# Mutating a minibinder against a Dialister endonuclease domain protein

The target is an endonuclease domain-containing protein from Dialister.

Target sequence: MIKNRPPVHPLLAERARYMRSHMTPEEKHLWYDFLKTCGYKFNRQYVLGTYIVDFYSPELKLIIEVDGRQHYDEEAREYDARRTAYAESFGLTVFRITNEQIHKNFPACCTIIKDMMEERYYLILSEDRKN

Starting binder sequence: MLSLEELIERLRENKEKAESGGEDPATYTEATRKLIGAIGENVPEARKEIVEAQKKKFERRDAIDFSEENQRKALAEAAERLIRALERLREERR

The predicted pose of the binder on its target:
């Protein structure tokens, strides 16, 4: 759960609704064939501050993003670093997968993501018991 | 409460199981999940290293080869990262 979250700007909320109706094929594949029923709740196209993230799980404090870029230059790395740093300021972790990874071996992507989700769950439990 | 030494030893055992190939990957994957919880509870200052190890385990941009051997290697490398982090904390406490 994100504490002290500012209200969502109406234009960002409208944009997020549009993006949910216009997901990429890879996002649709991941959502409908795995995340929707994976055992943890994920929100699609969730507004976080001034960013819209692809998939967000409050329970796991986890963001999963599907990256469609085929070429990954320094500007893209800096942008991703800023997005990650922002999410981390709320105690969230960002995991990014590519369209190529989804296309090449979707079952493996699901296995890897499930393992990450379970590791996140155990870590979150340890924090809640201490707090 | 598990000591830092006990956590390091359990991580080493799990790393060896991953490297040996004698266990089903699911077995040491579940052991790793439980160890993450134990480390987070007993060594809170290591939580950032846990998050980093999780990210490194799953951050790959080149062609994904999710063979059993690569799974074992990824798990062993994650365990090694955590072992080194805990060893550094142990040295700082001496």
């Amino acid at each position: 759960m994100i504490k002290n979250r500012p209200p969502v700007h109406p234009l960002l909320a409208e944009r997020a609704r549009y993006m949910r109706s216009h997901m990429t094929p890879e996002e649709k594949h991941l959502w409908y064939d795995f995340l929707k029923t994976c055992g943890y709740k994920f929100n699609r196209q969730y507004v976080l501050g001034t960013y819209i993230v692809d998939f967000y799980s409050p329970e796991l404090k986890l963001i999963i993003e599907v990256d469609g870029r085929q070429h990954y230059d320094e500007e893209a790395r800096e942008y991703d670093a800023r997005r990650t740093a922002y999410a981390e300021s709320f105690g969230l972790t960002v995991f990014r997968i590519t369209n190529e990874q989804i296309h090449k071996n979707f079952p493996a992507c699901c296995t890897i993501i499930k393992d990450m989700m379970e590791e996140r769950y155990y870590l979150i439990l340890s924090e809640d018991r201490k707090n | 409460m598990l000591s830092l030494e006990e956590l390091i030893e359990r991580l080493r055992e799990n790393k060896e199981k991953a490297e040996s190939g004698g266990e089903d990957p699911a077995t040491y994957t579940e052991a790793t999940r439980k160890l993450i919880g134990a480390i987070g509870e007993n060594v809170p200052e290591a939580r950032k290293e846990i998050v980093e190890a999780q990210k490194k385990k799953f951050e790959r941009r080149d062609a994904i080869d999710f063979s059993e051997e690569n799974q074992r290697k990824a798990l062993a490398e994650a365990a090694e990262r955590l072992i080194r982090a805990l060893e550094r904390l142990r040295e700082e406490r001496r």

All structures and effects on binding described here are computed predictions, which only experiments could confirm.

## Round 1: R33L

R33, in the binder's second helix, forms a salt bridge with target D115 and lies against E118, E119 and Y122. With R33L, the design is predicted to bind far better and becomes the best design so far.

Leucine keeps all those partners except D115, which now pairs with binder R61 in place of R33 and K57. Binder R61 also reaches target I112, and binder D62 hydrogen-bonds to target Q101. Removing a positive charge may ease competition around D115.

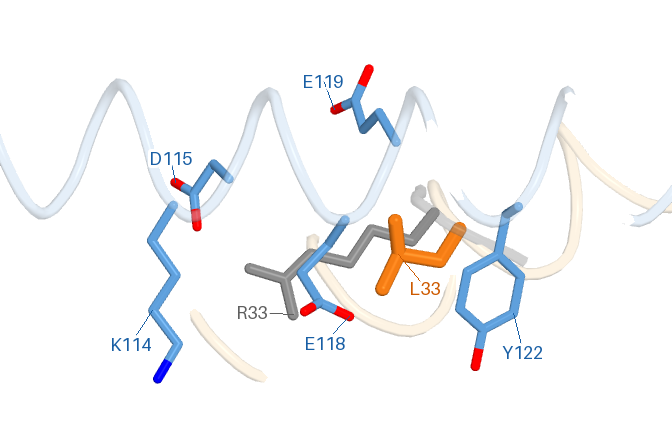
R33L with target K114, D115, E118, E119 and Y122, showing the old side chain in gray, the new one in orange and target residues in blue. Dashes in these pictures mark polar contacts in a single prediction; the text counts only contacts that most of the models share.

## Round 2: R47N/K55R/F66Y

In the binder's third helix, R47 touches target L123 and E127 and hydrogen-bonds to the S126 backbone, while K55 pairs with target E88. Binder loop residue F66 covers target A108, T111 and I112. The triple mutant is a far poorer predicted binder and is dropped.

No reliable bound arrangement emerges. Asparagine may be too short, or tyrosine's hydroxyl unwelcome on a largely nonpolar patch, but the three effects cannot be separated.

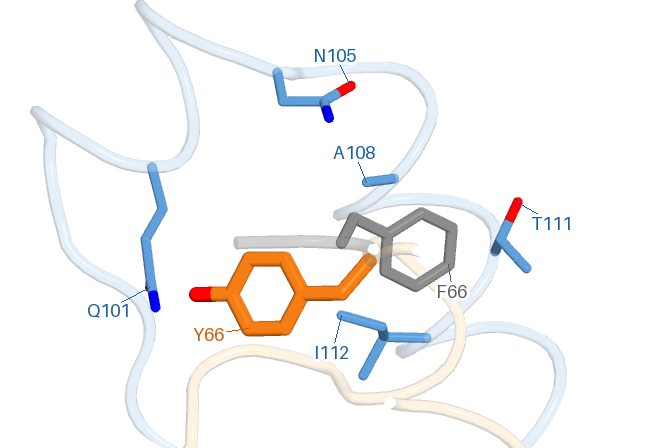
F66Y overlaid on the earlier pose, with target Q101, N105, A108, T111 and I112.

## Round 3: L33Y/I36T/F58V

Binder L33 touches target E118, E119 and Y122, and its helix neighbor I36 meets target E119, Y122 and L123. On the binder's third helix, F58 sits among target F95, I112, D115, M116 and E119. Changing all three gives a design predicted to bind much worse.

Its placement is uncertain. Shrinking two hydrophobic side chains plausibly leaves gaps, although the larger tyrosine could also contribute.

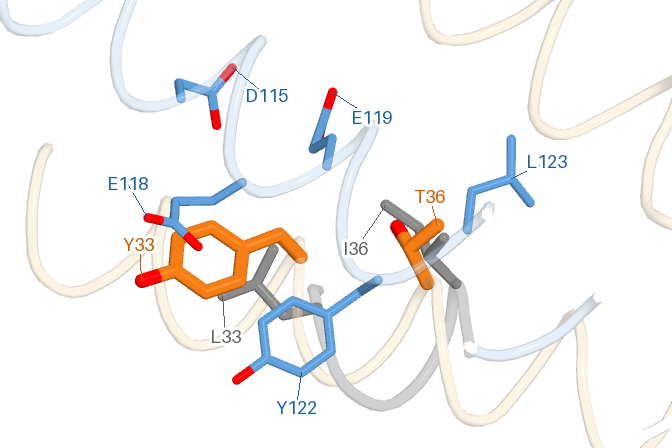
L33Y and I36T beside target D115, E118, E119, Y122 and L123.

## Round 4: T32F

T32, in the binder's second helix, only grazes target E119. T32F yields a much poorer predicted binder, so the R33L design stays.

There is no dependable model of the complex to explain why. The large ring may be hard to accommodate among this design's particular side chains.

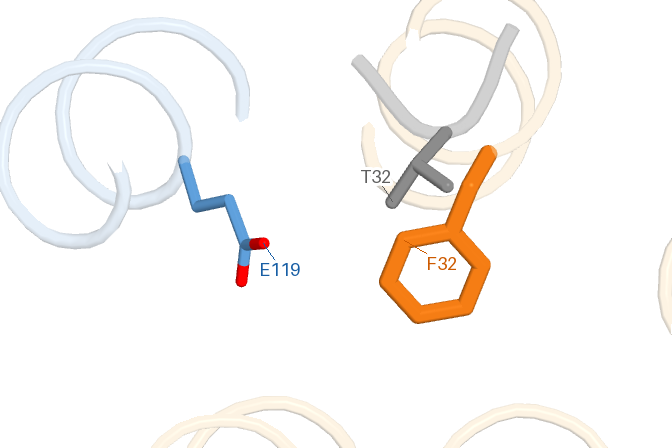
T32F next to target E119.

## Round 5: T32F/L33R/R61L

T32F returns, again replacing a threonine that skims target E119. Alongside it, L33R restores arginine beside target E118, E119 and Y122, and R61L replaces a loop residue that touches target I112 and pairs with D115. This combination is predicted to bind better, and all three mutations carry forward.

Binder F32 rests on target E119, and binder L61 keeps the I112 contact. Binder R33 and K57 regain salt bridges to target D115, while binder E30 and K34 engage target Y122. Because T32F alone was harmful and L33R undoes an earlier gain, context evidently matters. Perhaps R33 is better accommodated once R61 no longer competes for D115, but no single mutation can take the credit.

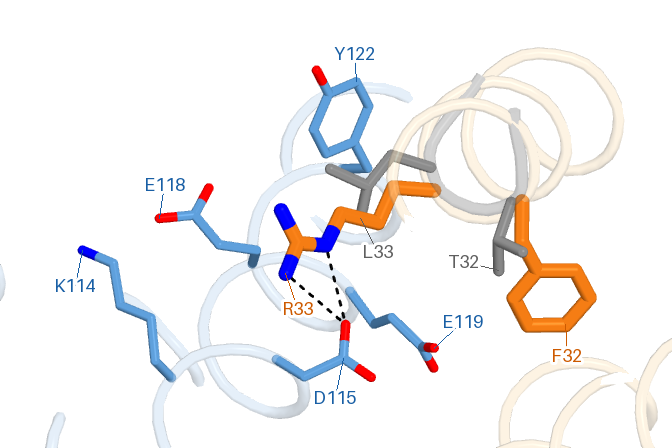
L33R and T32F with target K114, D115, E118, E119 and Y122.

## Round 6: R33N

The restored binder R33 pairs with target D115 and touches E118 and Y122. R33N makes a poorer predicted binder than the best design so far.

Asparagine hydrogen-bonds to target D115 and touches E119 and Y122, but binder E30, Q54 and D62 lose hydrogen bonds to the target. A short, neutral side chain probably substitutes incompletely for the salt bridge in this setting.

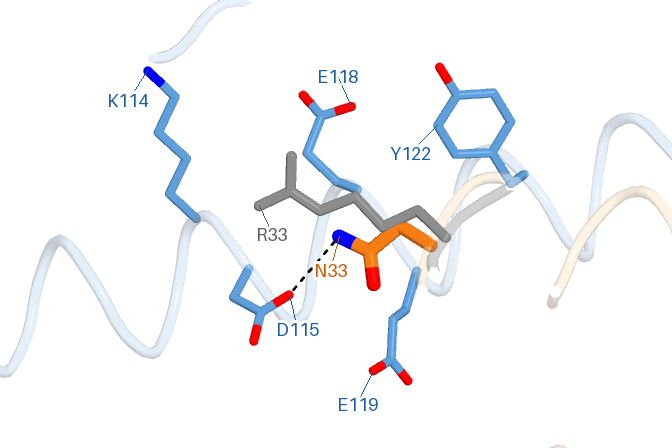
R33N with target K114, D115, E118, E119 and Y122.

## Round 7: A63K

Binder loop residue A63 nestles against target Q101, A108 and C109, with a backbone hydrogen bond to N105. The lysine variant is predicted to bind far worse.

K63 merely brushes target Q101, and its neighbors D62 and I64 lose their contacts with that residue. The site apparently fits a methyl group, so a long, charged side chain may displace the loop.

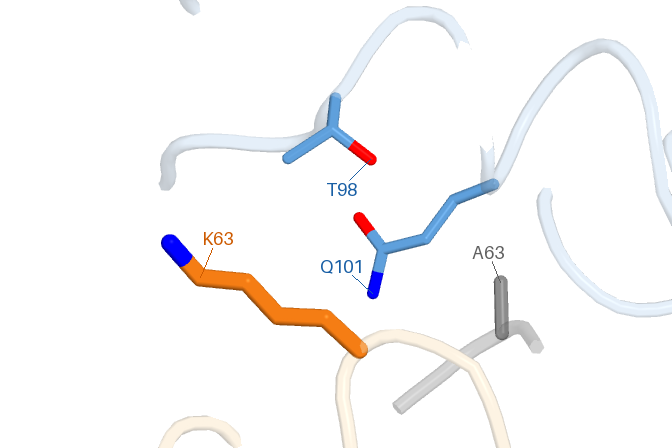
A63K with target T98 and Q101, the old binder overlaid on the new pose.

## Round 8: Q54D

Q54, in the binder's third helix, lies against target E119 and hydrogen-bonds to its backbone. Aspartate here produces a far poorer predicted binder.

The complex cannot be modelled with confidence. Aspartate is shorter, lacks glutamine's hydrogen-bond donor and brings negative charge toward E119, any of which could account for the loss.

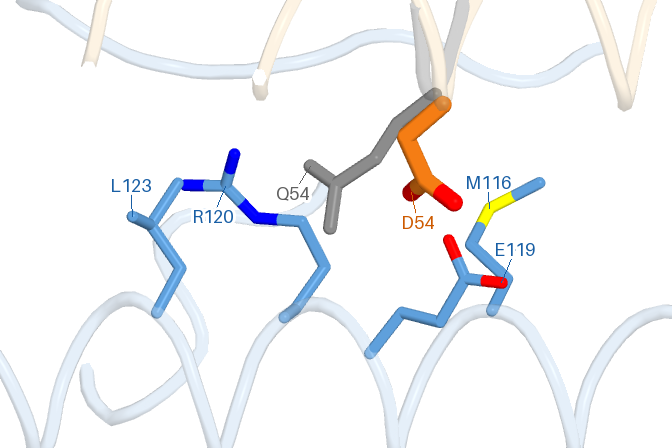
Q54D overlaid on the earlier pose, with target M116, E119, R120 and L123.

## Round 9: I36K/R47N/F66S

Binder I36 touches target E119 and L123, binder R47 meets target E127 and the S126 backbone, and binder F66 covers target A108, T111 and I112. With all three replaced, the design is predicted to bind much worse.

It has no trustworthy placement on the target. Making two hydrophobic contacts polar is a likely cost, though R47N, shared with round 2, may also matter.

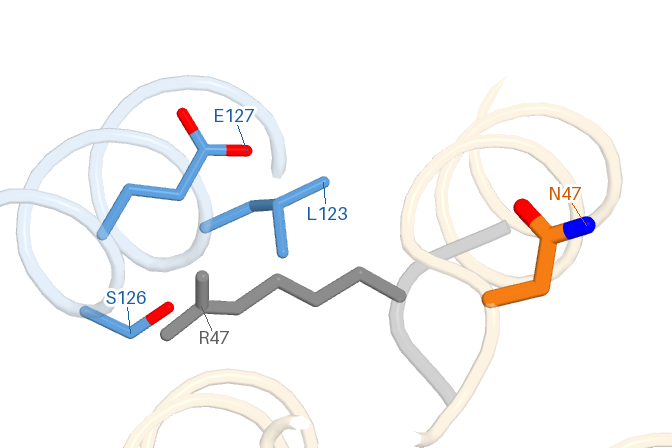
R47N overlaid on the earlier pose, with target L123, S126 and E127.

## Round 10: F66L

Binder F66 now changes alone, over the patch formed by target A108, T111 and I112. F66L is predicted to bind about as well, and phenylalanine is retained.

Leucine touches the same residues, suggesting that this patch favors hydrophobic bulk without requiring an aromatic ring.

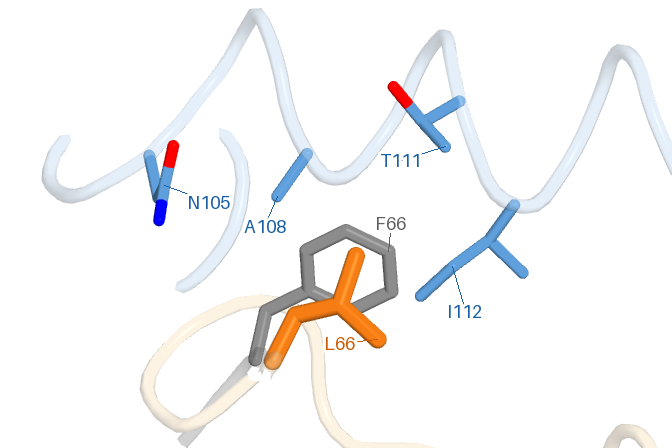
F66L with target N105, A108, T111 and I112.

## Round 11: K34W

K34, in the binder's second helix, leans on target Y122. The tryptophan variant is a poorer predicted binder.

W34 hardly reaches Y122, and binder I36 loses contact with target E119, although binder Q54 gains a hydrogen bond there. Lysine's flexible chain may settle against the tyrosine more easily than a rigid indole ring can.

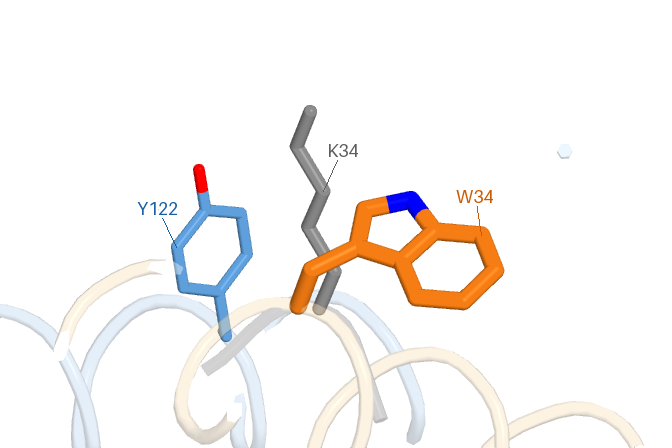
K34W beside target Y122.

## Round 12: N42L/K57Y/D62L

On the binder, second-helix N42 has no consistent target contact, third-helix K57 forms salt bridges with target D115 and E119, and loop residue D62 hydrogen-bonds to target Q101. Together, the replacements leave a design predicted to bind far worse.

No clear binding geometry emerges. Tyrosine cannot form the salt bridges, nor leucine a side-chain hydrogen bond, so either loss might contribute, and an effect of N42L cannot be excluded.

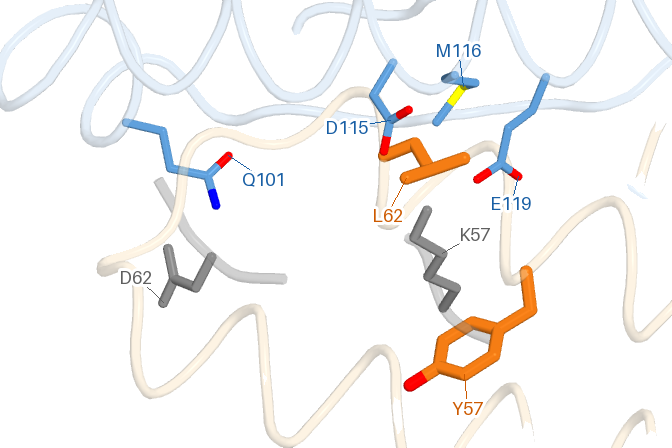
K57Y and D62L overlaid on the earlier pose, with target Q101, D115, M116 and E119.

## Round 13: R33K/Q54L/F66K

Binder R33 pairs with target D115, binder Q54 hydrogen-bonds to the target's E119 backbone, and binder F66 covers target A108, T111 and I112. Mutating them together gives a much poorer predicted binder.

K33 forms salt bridges with target D115 and E118, L54 touches E119 without the hydrogen bond, and K66 occupies the old phenylalanine site. Binder K57 loses its bridge to D115, and F58 loses contact with it too. Those losses, plus a charge on a nonpolar patch, may outweigh the added salt bridge.

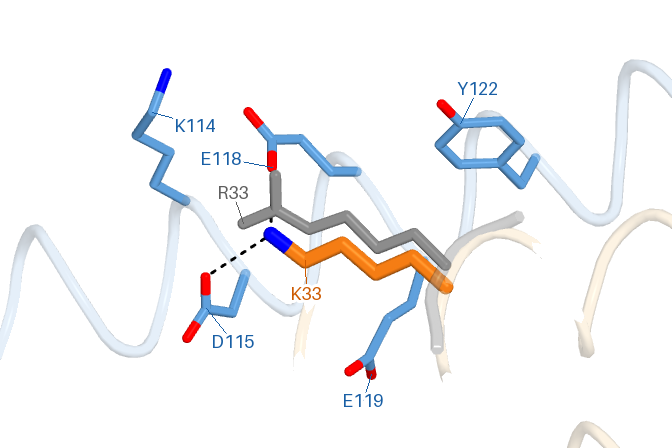
R33K with target K114, D115, E118, E119 and Y122.

## Round 14: K57E

Binder K57 bridges the acidic target residues D115 and E119, and K57E reverses its charge. The variant is predicted to bind far worse.

Its position on the target is unresolved, but repulsion is a natural inference, since glutamate would face two other carboxylates.

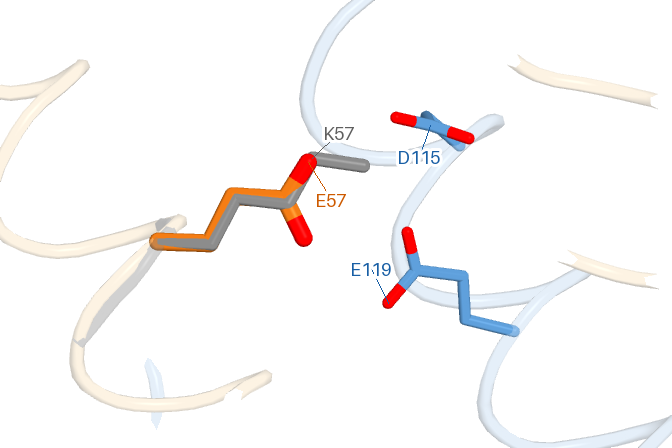
K57E overlaid on the earlier pose, with target D115 and E119.

## Round 15: R47E

Binder R47 hydrogen-bonds to the backbone of target S126 and lies alongside E127. With glutamate in its place, the design is a far poorer predicted binder.

No convincing complex is obtained. Glutamate's side chain cannot donate that hydrogen bond and would probably repel E127.

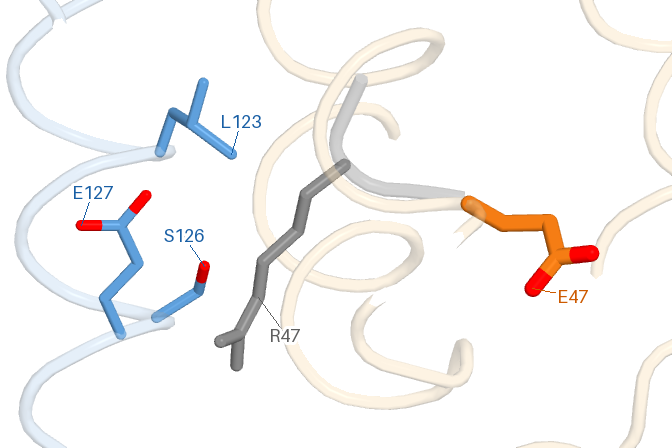
R47E overlaid on the earlier pose, with target L123, S126 and E127.

## Round 16: K57L

K57L puts a neutral side chain where the binder's lysine pairs with target D115 and E119. This design is predicted to bind much worse than the best design so far.

Its contacts cannot be assigned reliably. Leucine adds no repelling charge, so losing the salt bridges seems costly in itself.

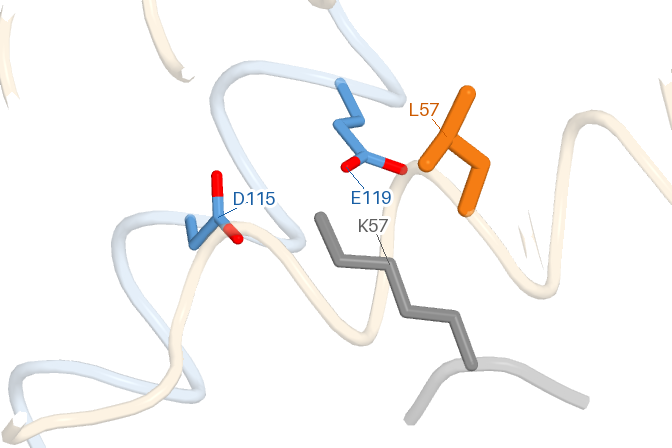
K57L overlaid on the earlier pose, with target D115 and E119.

## Round 17: I64L

Binder loop residue I64 rests against target E100, Q101 and K104. Its isomer leucine gives a comparable predicted binder and is not adopted.

L64 keeps the same partners, with small contact changes elsewhere around target E119. The exact branching of this side chain appears unimportant.

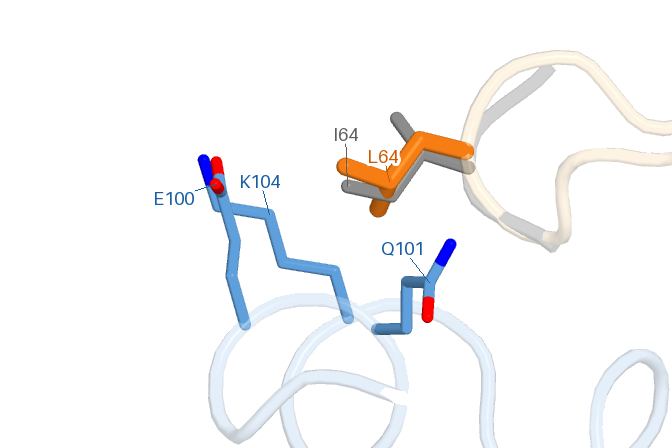
I64L with target E100, Q101 and K104.

## Round 18: K57R

K57R exchanges the binder's lysine, paired with target D115 and E119, for arginine. The variant is predicted to bind about equally well, so lysine stays.

R57 preserves both salt bridges. Set beside the glutamate and leucine variants, this suggests that positive charge is what the position needs.

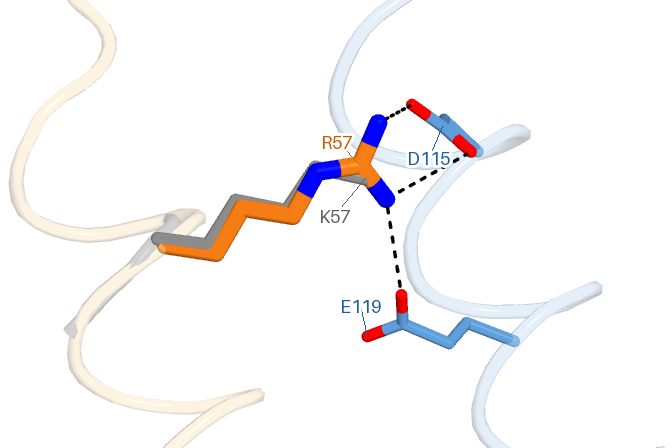
K57R with target D115 and E119.

## The final design

The best design overall comes from round 5 and is a far better predicted binder than the start. Because position 33 returns to arginine, its net change is T32F/R61L.

Final binder sequence: MLSLEELIERLRENKEKAESGGEDPATYTEAFRKLIGAIGENVPEARKEIVEAQKKKFERLDAIDFSEENQRKALAEAAERLIRALERLREERR

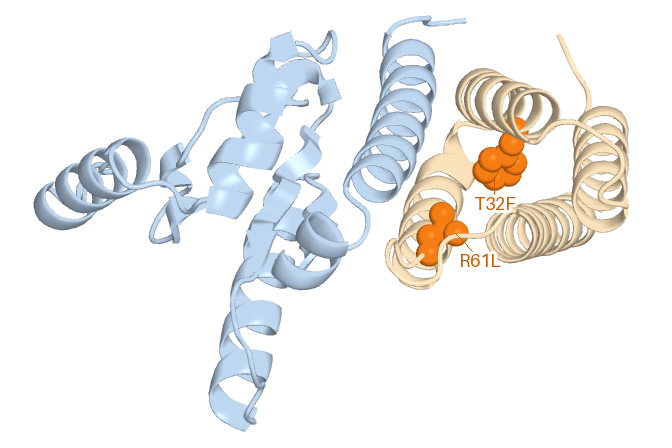
The final complex, with the target in pale blue, the binder in pale orange and side chains that differ from the start as orange spheres.

## What this target wants from a binder

The predictions favor positive charge and hydrogen-bond donors along the target's acidic helical face. The clearest case is lysine or arginine at binder position 57, facing target D115 and E119. Binder Q54 and R47 reach the target backbone, and acidic replacements at any of these three positions are strongly disfavored.

Hydrophobic contacts accompany these polar ones. Binder position 66 accepts phenylalanine or leucine against target A108, T111 and I112, and position 64 accepts isoleucine or leucine. Binder F58, against target F95, I112 and M116, and binder I36, against target L123, look worth preserving, although they are changed only in combinations. Added bulk can hurt: the predictions prefer small alanine to lysine at binder position 63, and flexible lysine to tryptophan at 34.

Binder positions 32, 33 and 61 are best considered together. With T32 and R61, leucine is favored over arginine at 33, and adding F32 alone to that design is disfavored. The best predicted arrangement combines F32 against target E119, L61 against target I112, and R33 paired with target D115.